# Mutating a minibinder against a fructose-specific PTS component

The surface this binder covers is made of helices, a strand and several loops, and it mixes hydrophobic side chains with charged and polar ones. It belongs to the PTS system fructose-specific IIA/IIB/IIC component from Gammaproteobacteria, and the sequence used may be just one domain of that protein.

Target sequence: MITNLINENLICLNLQATTKEDVFIELIDVLHAQGRVSDKQQFLADIHAREELGNTGFEDGVALPHAKSAAVCEPAVAIGISRSGIEYGAEDGLPSKLFFMIASPDGGANHHIEVLAELSSKLIEDGFIDASCKRRTKKKHWVCYWKNQKWLTPRWRIKVC

The starting minibinder has 63 residues: ERRRRRRRRIILASWIDVDDNGDRYEHIVYSYYDDNGRKYKEVVTYRYRDGRRRIVYRKRRRV

Computed backbone of the complex, before any changes:
């Protein structure tokens, strides 16, 4: 179930950060507070190392900072919304306002790759980004929306015994 | 200036990740129009192994 990846406590509807670095720090703080990341400095370093391979900006004001890290206890996606926008370096030149930070543990073969692919497929749905950024968007909207999606195709879905 | 040039795939996002086995993955999000003028966005993940590229994920949506 998607509830292990995303819950209301992993959603920041009004990020205080004003820079790319501060977005990373603020979202990592959320992941740490929720027991998903055990070592904030190690995960921040792993996020930076991954970003050095290529900017993780997406089109239309979205960014997907992500890393595989030994500092991740449980896989998670932290969601952040910046009302003012952040200079993130996306190729379309637009500031980034909707952030999905994907935290993946070491030793989980292809887990972060699968999560990134499925999340990207949701982001290309018509109207999804616009609806997600509305001022009236509530945390339960995110949880309900993600629970109603078929996260992880059958080949990636974890079955409950 | 043919319609075929207008249907080229435009890369909206791309990035590279590596799995625990050292296999390199390339994630690409495309935008393009088909021959009937319908617009699509498509997510493709390629795996590179032994000098070969294979599609391991593909999802397309009309937009």
């Amino acid at each position: 179930m998607i509830t292990n990846l995303i819950n209301e406590n992993l959603i920041c509807l009004n990020l205080q950060a004003t820079t790319k670095e501060d977005v990373f720090i603020e979202l990592i703080d959320v992941l740490h507070a929720q027991g998903r990341v055990s070592d904030k400095q190690q995960f921040l370093a792993d996020i930076h190392a991954r970003e050095e391979l290529g900017n993780t900006g997406f089109e239309d004001g979205v960014a997907l900072p992500h890393a595989k890290s030994a500092a991740v206890c449980e896989p998670a996606v932290a969601i952040g919304i910046s009302r003012s926008g952040i200079e993130y370096g996306a190729e379309d030149g637009l500031p980034s306002k909707l952030f999905f930070m994907i935290a993946s543990p070491d030793g989980g073969a292809n887990h972060h790759i699968e999560v990134l692919a499925e999340l990207s497929s949701k982001l290309i749905e018509d109207g999804f980004i616009d609806a997600s950024c509305k001022r009236r968007t509530k945390k339960k909207h995110w949880v309900c929306y993600w629970k109603n999606q078929k996260w992880l195709t059958p080949r990636w879905r974890i079955k409950v015994c | 200036e043919r319609r075929r040039r207008r249907r080229r795939r435009i890369i909206l996002a791309s990035w590279i990740d590596v799995d625990d086995n050292g296999d390199r993955y390339e994630h690409i999000v495309y935008s393009y129009y088909d021959d009937n003028g319908r617009k699509y966005k498509e997510v493709v993940t390629y795996r590179y192994r032994d000098g070969r590229r294979r599609i391991v994920y593909r999802k397309r949506r009309r937009v």

Every structure and outcome here is computed, with no laboratory measurement behind it. Each mutant is compared with the template, the best design up to that point. Mutations are always in the binder, and the starting design has no reliably predicted binding position.

1. Lys59 to His, in the binder's fourth strand, improves predicted binding. The complex now takes a definite shape, with His59 against the target's Ser121 and Leu152. A compact, mostly neutral ring may suit this spot better than a long, charged chain, though there are no earlier contacts to compare. This mutant becomes the template.

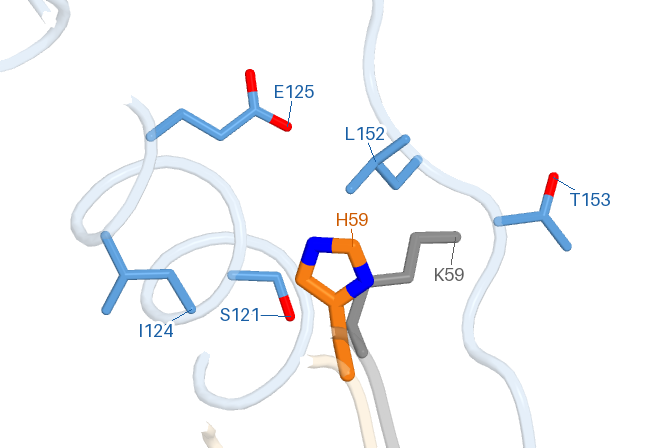
Lys59 to His near target Ser121, Ile124, Glu125, Leu152 and Thr153, with the old side chain gray, the new one orange and target residues blue. Dashes in these pictures mark polar contacts in a single prediction; the text counts only contacts that most of the models share.

2. Tyr25 to Met with Lys41 to Val ranks far lower. In the template, Tyr25 on the second strand hydrogen-bonds to target Asn110 and rests on Ile113. Lys41 on the third strand forms salt bridges with target Glu59 and Asp60 and lies against Ile124. Neither replacement can supply those polar interactions, and the mutant finds no dependable placement. The pair alone cannot show which loss matters, and the template stays.

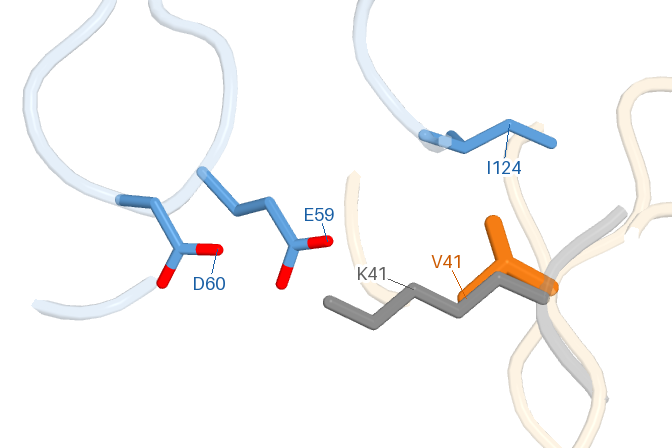
Lys41 to Val, laid onto the template's pose, with target Glu59, Asp60 and Ile124.

3. Leu12 to Asn with Ile16 to Val, both in the first strand, leaves predicted binding essentially unchanged. Asn12 keeps leucine's contact with target Glu59 and adds a hydrogen bond to it. Val16 only grazes target Arg50 and Leu53, whereas the Ile16 backbone bonded to Arg50. The binder also loses hydrogen bonds from Asp20 to the target's Gly107 backbone and from Tyr25 to target Asn110. Gains and losses may cancel, and neither mutation is kept.

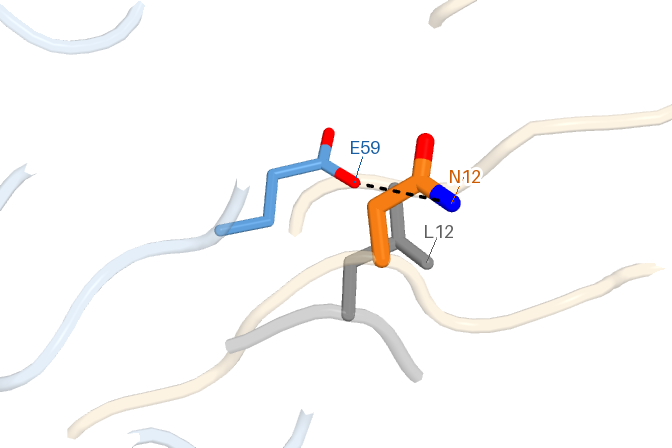
Leu12 to Asn beside target Glu59.

4. Ile55 to Phe with Tyr57 to His gives a poorer predicted binder. In the template these fourth-strand residues meet the target's C-terminal region, Ile55 touching Ile158 and Tyr57 touching Pro154 and Trp156. Tyr57 also contacts target Ala117 and hydrogen-bonds to Ser121. Histidine may be too short for that job, or phenylalanine too bulky for its site. The mutant's position on the target is uncertain, and it is set aside.

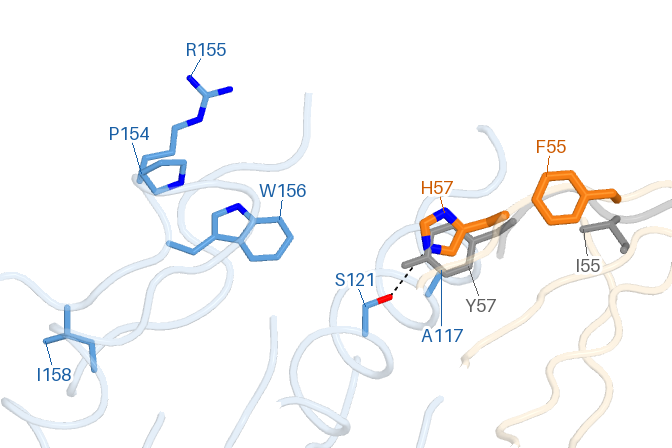
Tyr57 to His and Ile55 to Phe with target Ala117, Ser121, Pro154, Arg155, Trp156 and Ile158.

5. Lys41 to Val alone is computed to be strongly unfavorable. Short, uncharged valine cannot replace the salt bridges to target Glu59 and Asp60, and again no reliable complex emerges. This mutation is enough to account for the drop in mutant 2, which suggests that the lysine anchors the binder to the acidic loop. Lys41 stays.

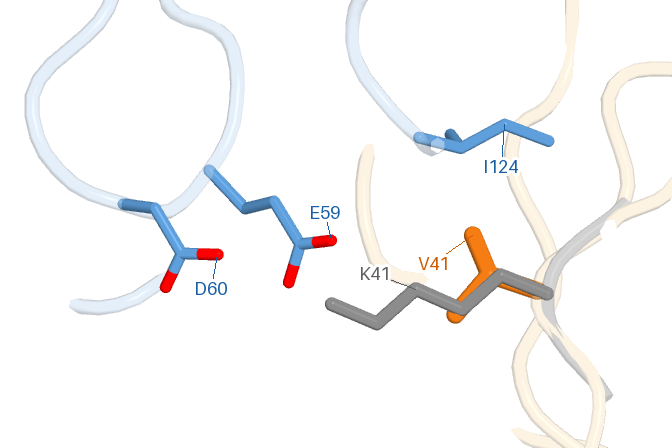
Lys41 to Val on the template's pose, beside target Glu59, Asp60 and Ile124.

6. Trp15 to Phe with Val18 to Ile ranks far higher. Both lie in the first strand. Trp15 contacted target Thr56, Phe58 and Leu64, and Phe15 keeps all three while adding Gly57 and Leu116. The smaller ring probably settles more fully into this largely hydrophobic patch. Position 18 remains marginal, brushing target Leu53 and His112 in place of Lys68 and His112. Both mutations enter the template.

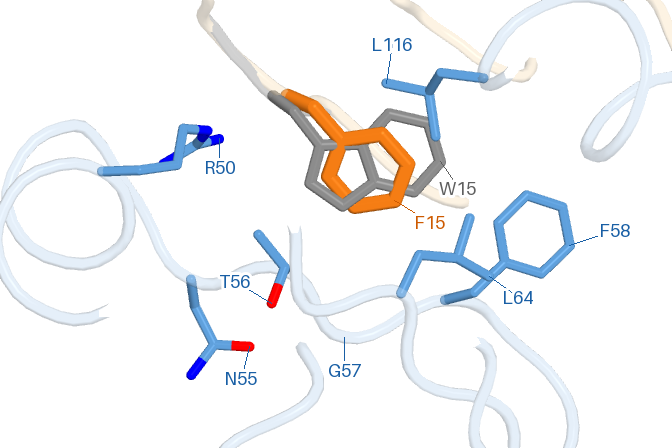
Trp15 to Phe among target Arg50, Asn55, Thr56, Gly57, Phe58, Leu64 and Leu116.

7. Lys41 to Glu with Arg61 to Ile sharply reduces predicted binding. Glu41 would bring a negative charge to the target's acidic Glu59 and Asp60. Arg61, on the fourth strand, lay along target Ile124 and Glu125 and formed a salt bridge with the latter, which isoleucine cannot do. The mutant has no settled position and is dropped. Since changing Lys41 can be damaging by itself, the cost of losing Arg61 is unknown.

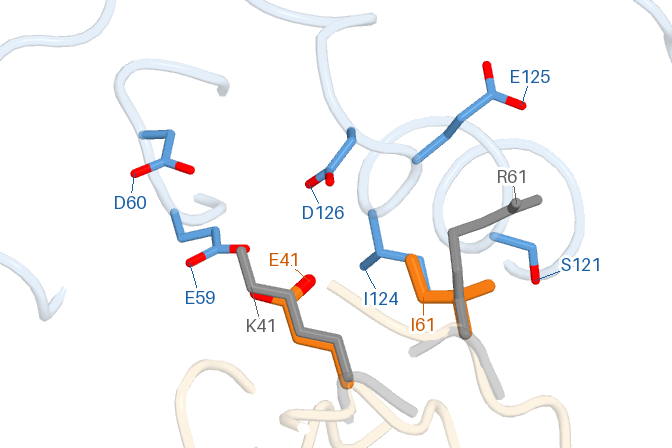
Arg61 to Ile and Lys41 to Glu, laid onto the template's pose, with target Glu59, Asp60, Ser121, Ile124, Glu125 and Asp126.

8. Phe15 to Leu with Lys41 to Met is predicted to be harmful. The binder sits differently on the target. Leu15 keeps contact with target Leu116 but leaves Thr56, Gly57, Phe58 and Leu64 for His66 and His112. Met41, long but uncharged, leaves the acidic loop for target Ala117, Ser120 and Ser121. Either mutation could drive the shift, and neither is kept.

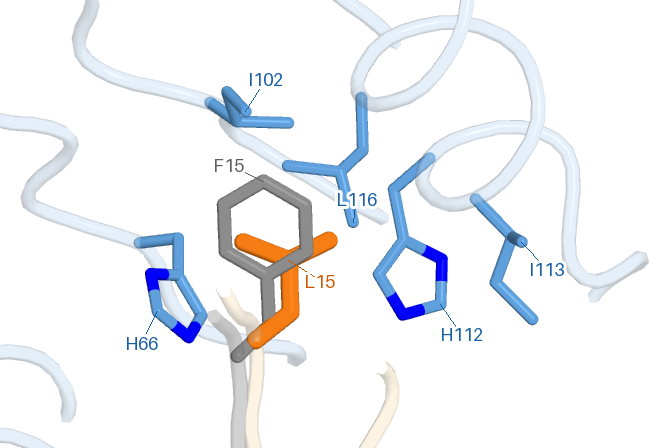
Phe15 to Leu, with the old binder laid onto the new pose, near target His66, Ile102, His112, Ile113 and Leu116.

9. Asp17 to Thr with Tyr57 to Met makes a much poorer predicted binder. Asp17, on the first strand, formed a salt bridge with target Arg50 and a hydrogen bond to His66. Thr17 merely touches His112 and Ile113, and the neighboring Ile16 loses its backbone bond to Arg50. Met57 contacts target Ala117, Pro154 and Trp156 but gives up the hydrogen bond to Ser121. New contacts from Arg61 to target Ile124 and Asp126 apparently cannot offset these polar losses, so the template stands.

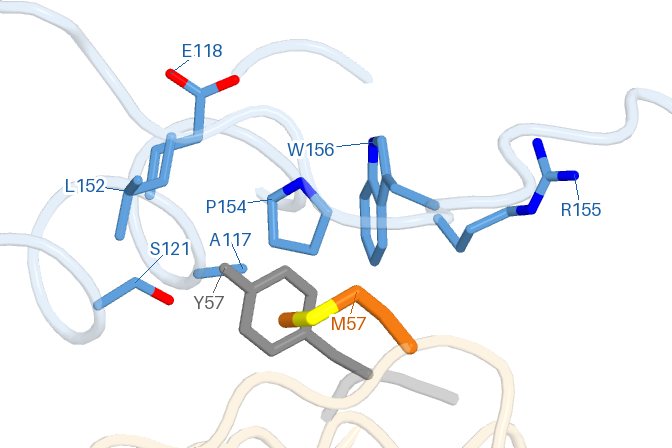
Tyr57 to Met with target Ala117, Glu118, Ser121, Leu152, Pro154, Arg155 and Trp156.

10. Arg58 to Glu is predicted to be harmless, with no clear gain. Neither side chain at this fourth-strand position holds a consistent contact with the target, which probably explains why reversing the charge is tolerated. Nearby, the binder's Arg54 gains contact with target Ile158, and Val56 forms a backbone hydrogen bond with target Arg157. The mutant is not adopted.

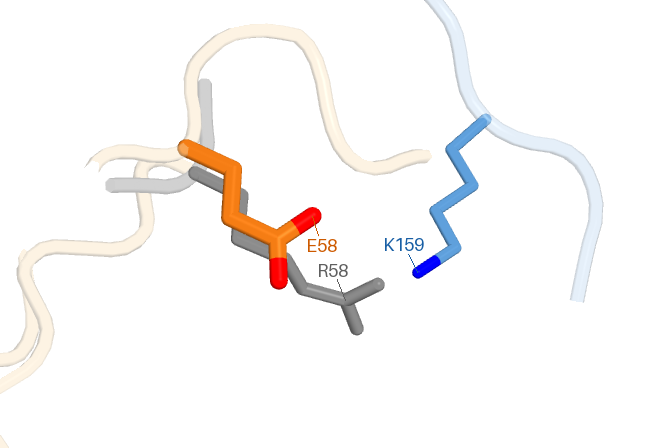
Arg58 to Glu near target Lys159.

11. Ile16 to Leu with Glu42 to Pro ranks far below the template. Ile16 bonded to target Arg50 through its backbone, which leucine could in principle also do, and Glu42 only skimmed target Ile124. Proline, however, lacks a backbone NH and tends to disrupt strands, and here it sits next to Lys41. That is a plausible but untested reason why no trustworthy complex forms. Both mutations are discarded.

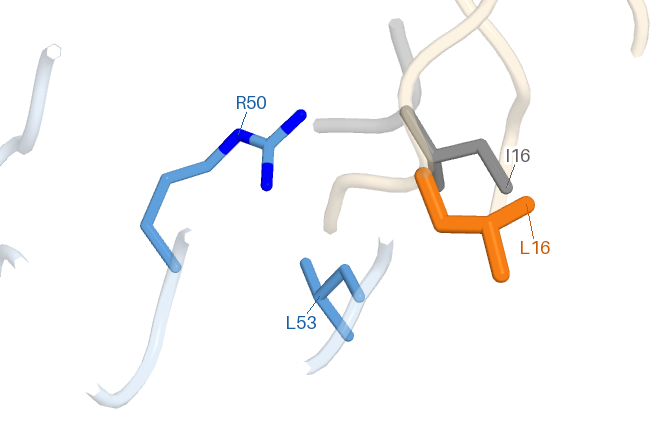
Ile16 to Leu, laid onto the template's pose, beside target Arg50 and Leu53.

12. Returning Ile18 to Val leaves predicted binding about the same. Isoleucine's faint contacts with target Leu53 and His112 give way to a backbone hydrogen bond to His112. This mutant separates the two mutations of mutant 6 and points to Phe15 as the source of that gain. The template keeps Ile18.

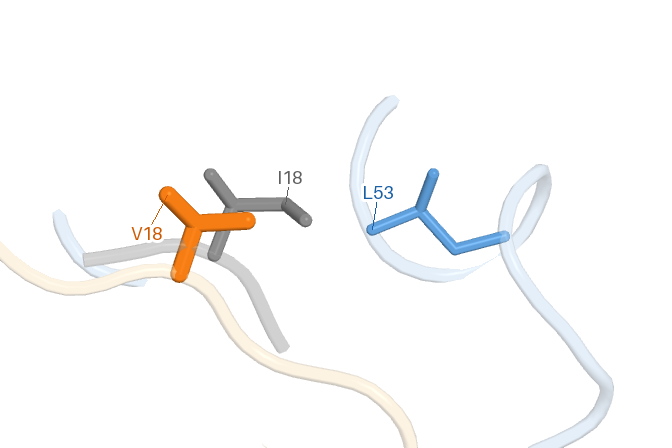
Ile18 to Val next to target Leu53.

13. Tyr25 to Phe with Val43 to Arg is computed to be highly unfavorable. Phe25 still rests on target Ile113 but has no hydroxyl for Asn110. Val43, on the third strand, fitted against target Ser120 and Ile124, whereas Arg43 leaves Ile124, touches Ala117 and hydrogen-bonds to Ser120. The binder's Tyr57 and His59 add contacts with target Ser121 and Ile124, respectively. A large, charged residue may fit poorly against this helix, but its effect is not isolated. The template is retained.

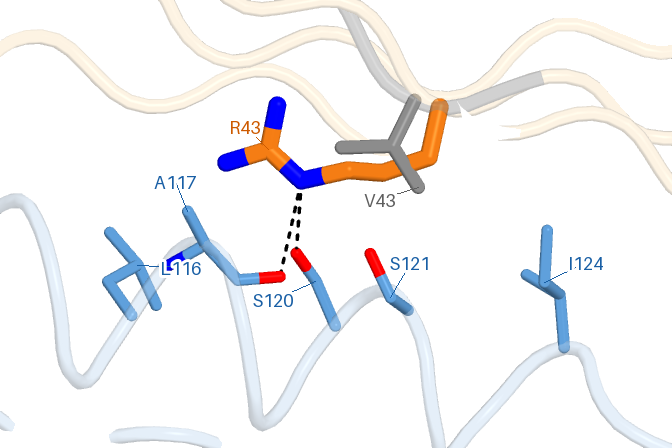
Val43 to Arg with target Leu116, Ala117, Ser120, Ser121 and Ile124.

14. Asp17 to Gln with Lys41 to Ala greatly reduces predicted binding. Together they remove the charges that paired with target Arg50 on one side and with Glu59 and Asp60 on the other, and the binder can no longer be placed with confidence. Losing Lys41 might be sufficient, so this says little about Gln17. Neither mutation is carried forward.

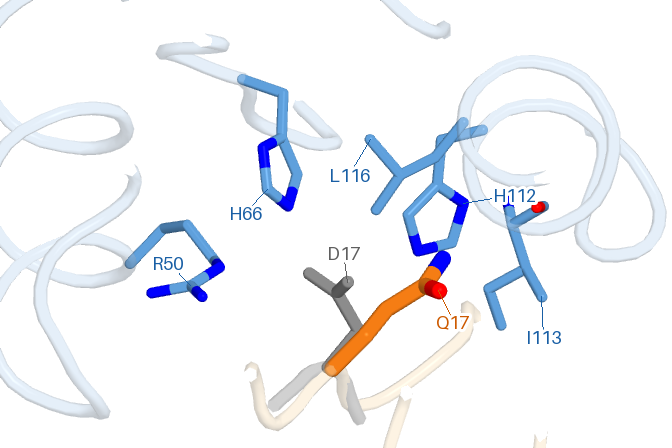
Asp17 to Gln, laid onto the template's pose, with target Arg50, His66, His112, Ile113 and Leu116.

15. Val29 to Ala with Glu42 to Tyr ranks lower. Ala29, on the second strand, still touches target Phe58, and Tyr42 is as peripheral to Ile124 as glutamate was. The binder's Leu12 even gains a backbone hydrogen bond with target Glu59. These contacts do not explain the decline, although alanine offers less hydrophobic surface and favors strands less than valine. The template stays.

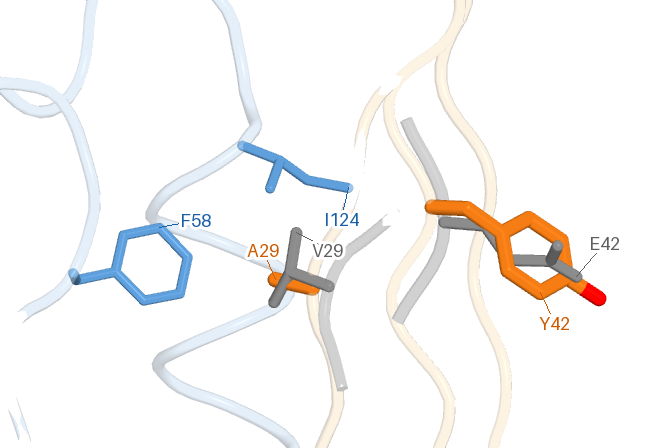
Val29 to Ala and Glu42 to Tyr with target Phe58 and Ile124.

16. Tyr25 to Val with Arg58 to Glu is predicted to be helpful. Val25 keeps the contact with target Ile113 and gives up the hydrogen bond to Asn110. The binder's loop residue Asp20 now lies against Asn110 and hydrogen-bonds to it, perhaps because the bulky ring is gone. Glu58 still has no lasting target contact and was neutral alone, so Val25 is the likelier contributor. Tyrosine's hydroxyl appears dispensable, which also casts more suspicion on Arg43 in mutant 13. Both mutations join the template.

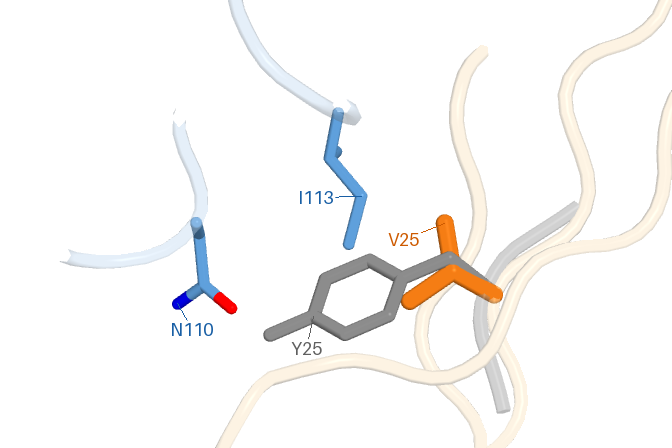
Tyr25 to Val beside target Asn110 and Ile113.

17. Thr45 to Val with Val56 to Ile yields a better predicted binder. On the third strand, Val45 touches target Ile113 and Ala117 as lightly as threonine did. On the fourth, Ile56 reaches target Trp156, where valine had no consistent partner. The binder's Asp17 also gains contact with target Ile113, while His27 meets Ala117 and bonds to the Ile113 backbone. Added hydrophobic surface may tighten the fit, but the credit cannot be divided. Both mutations are kept.

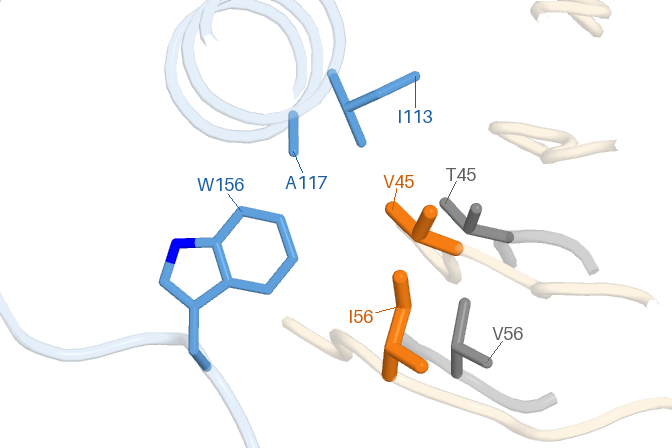
Val56 to Ile and Thr45 to Val with target Ile113, Ala117 and Trp156.

Mutant 17 is the best design overall, ranking far above the start with a confidently predicted interface. It carries Trp15 to Phe, Val18 to Ile, Tyr25 to Val, Thr45 to Val, Val56 to Ile, Arg58 to Glu and Lys59 to His.

Final sequence: ERRRRRRRRIILASFIDIDDNGDRVEHIVYSYYDDNGRKYKEVVVYRYRDGRRRIIYEHRRRV

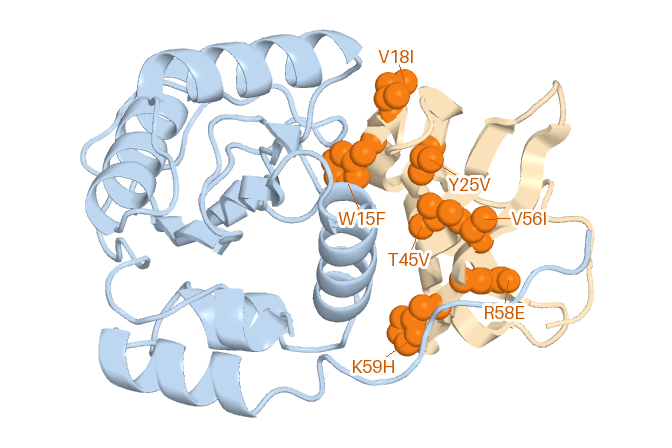
The final complex, with the target pale blue, the binder pale orange and side chains that differ from the start shown as orange spheres.

The predictions favor a binder that lays its strands across this surface, combining hydrophobic contact with matched charges. The best-supported choices are lysine at binder position 41 for the acidic loop at target Glu59, phenylalanine at 15 for the patch around target Phe58, Leu64 and Leu116, and histidine at 59 near target Ser121 and Ile124.

With less direct support, they favor Asp17 facing target Arg50 and His66, Tyr57 bonding to target Ser121, and Arg61 pairing with target Glu125. Modest hydrophobic side chains suit binder positions 25, 29, 43 and 56, against target Ile113, Phe58, Ile124 and Trp156 respectively. Position 18 accepts valine or isoleucine, and position 58 accepts either charge tested.

The main thing to avoid is removing the positive charge at 41, since every mutant that does so ranks lower. Losing the acid at 17 or the tyrosine at 57, putting proline in the third strand and placing a large charged residue at 43 also look risky, though each was tested only alongside another mutation.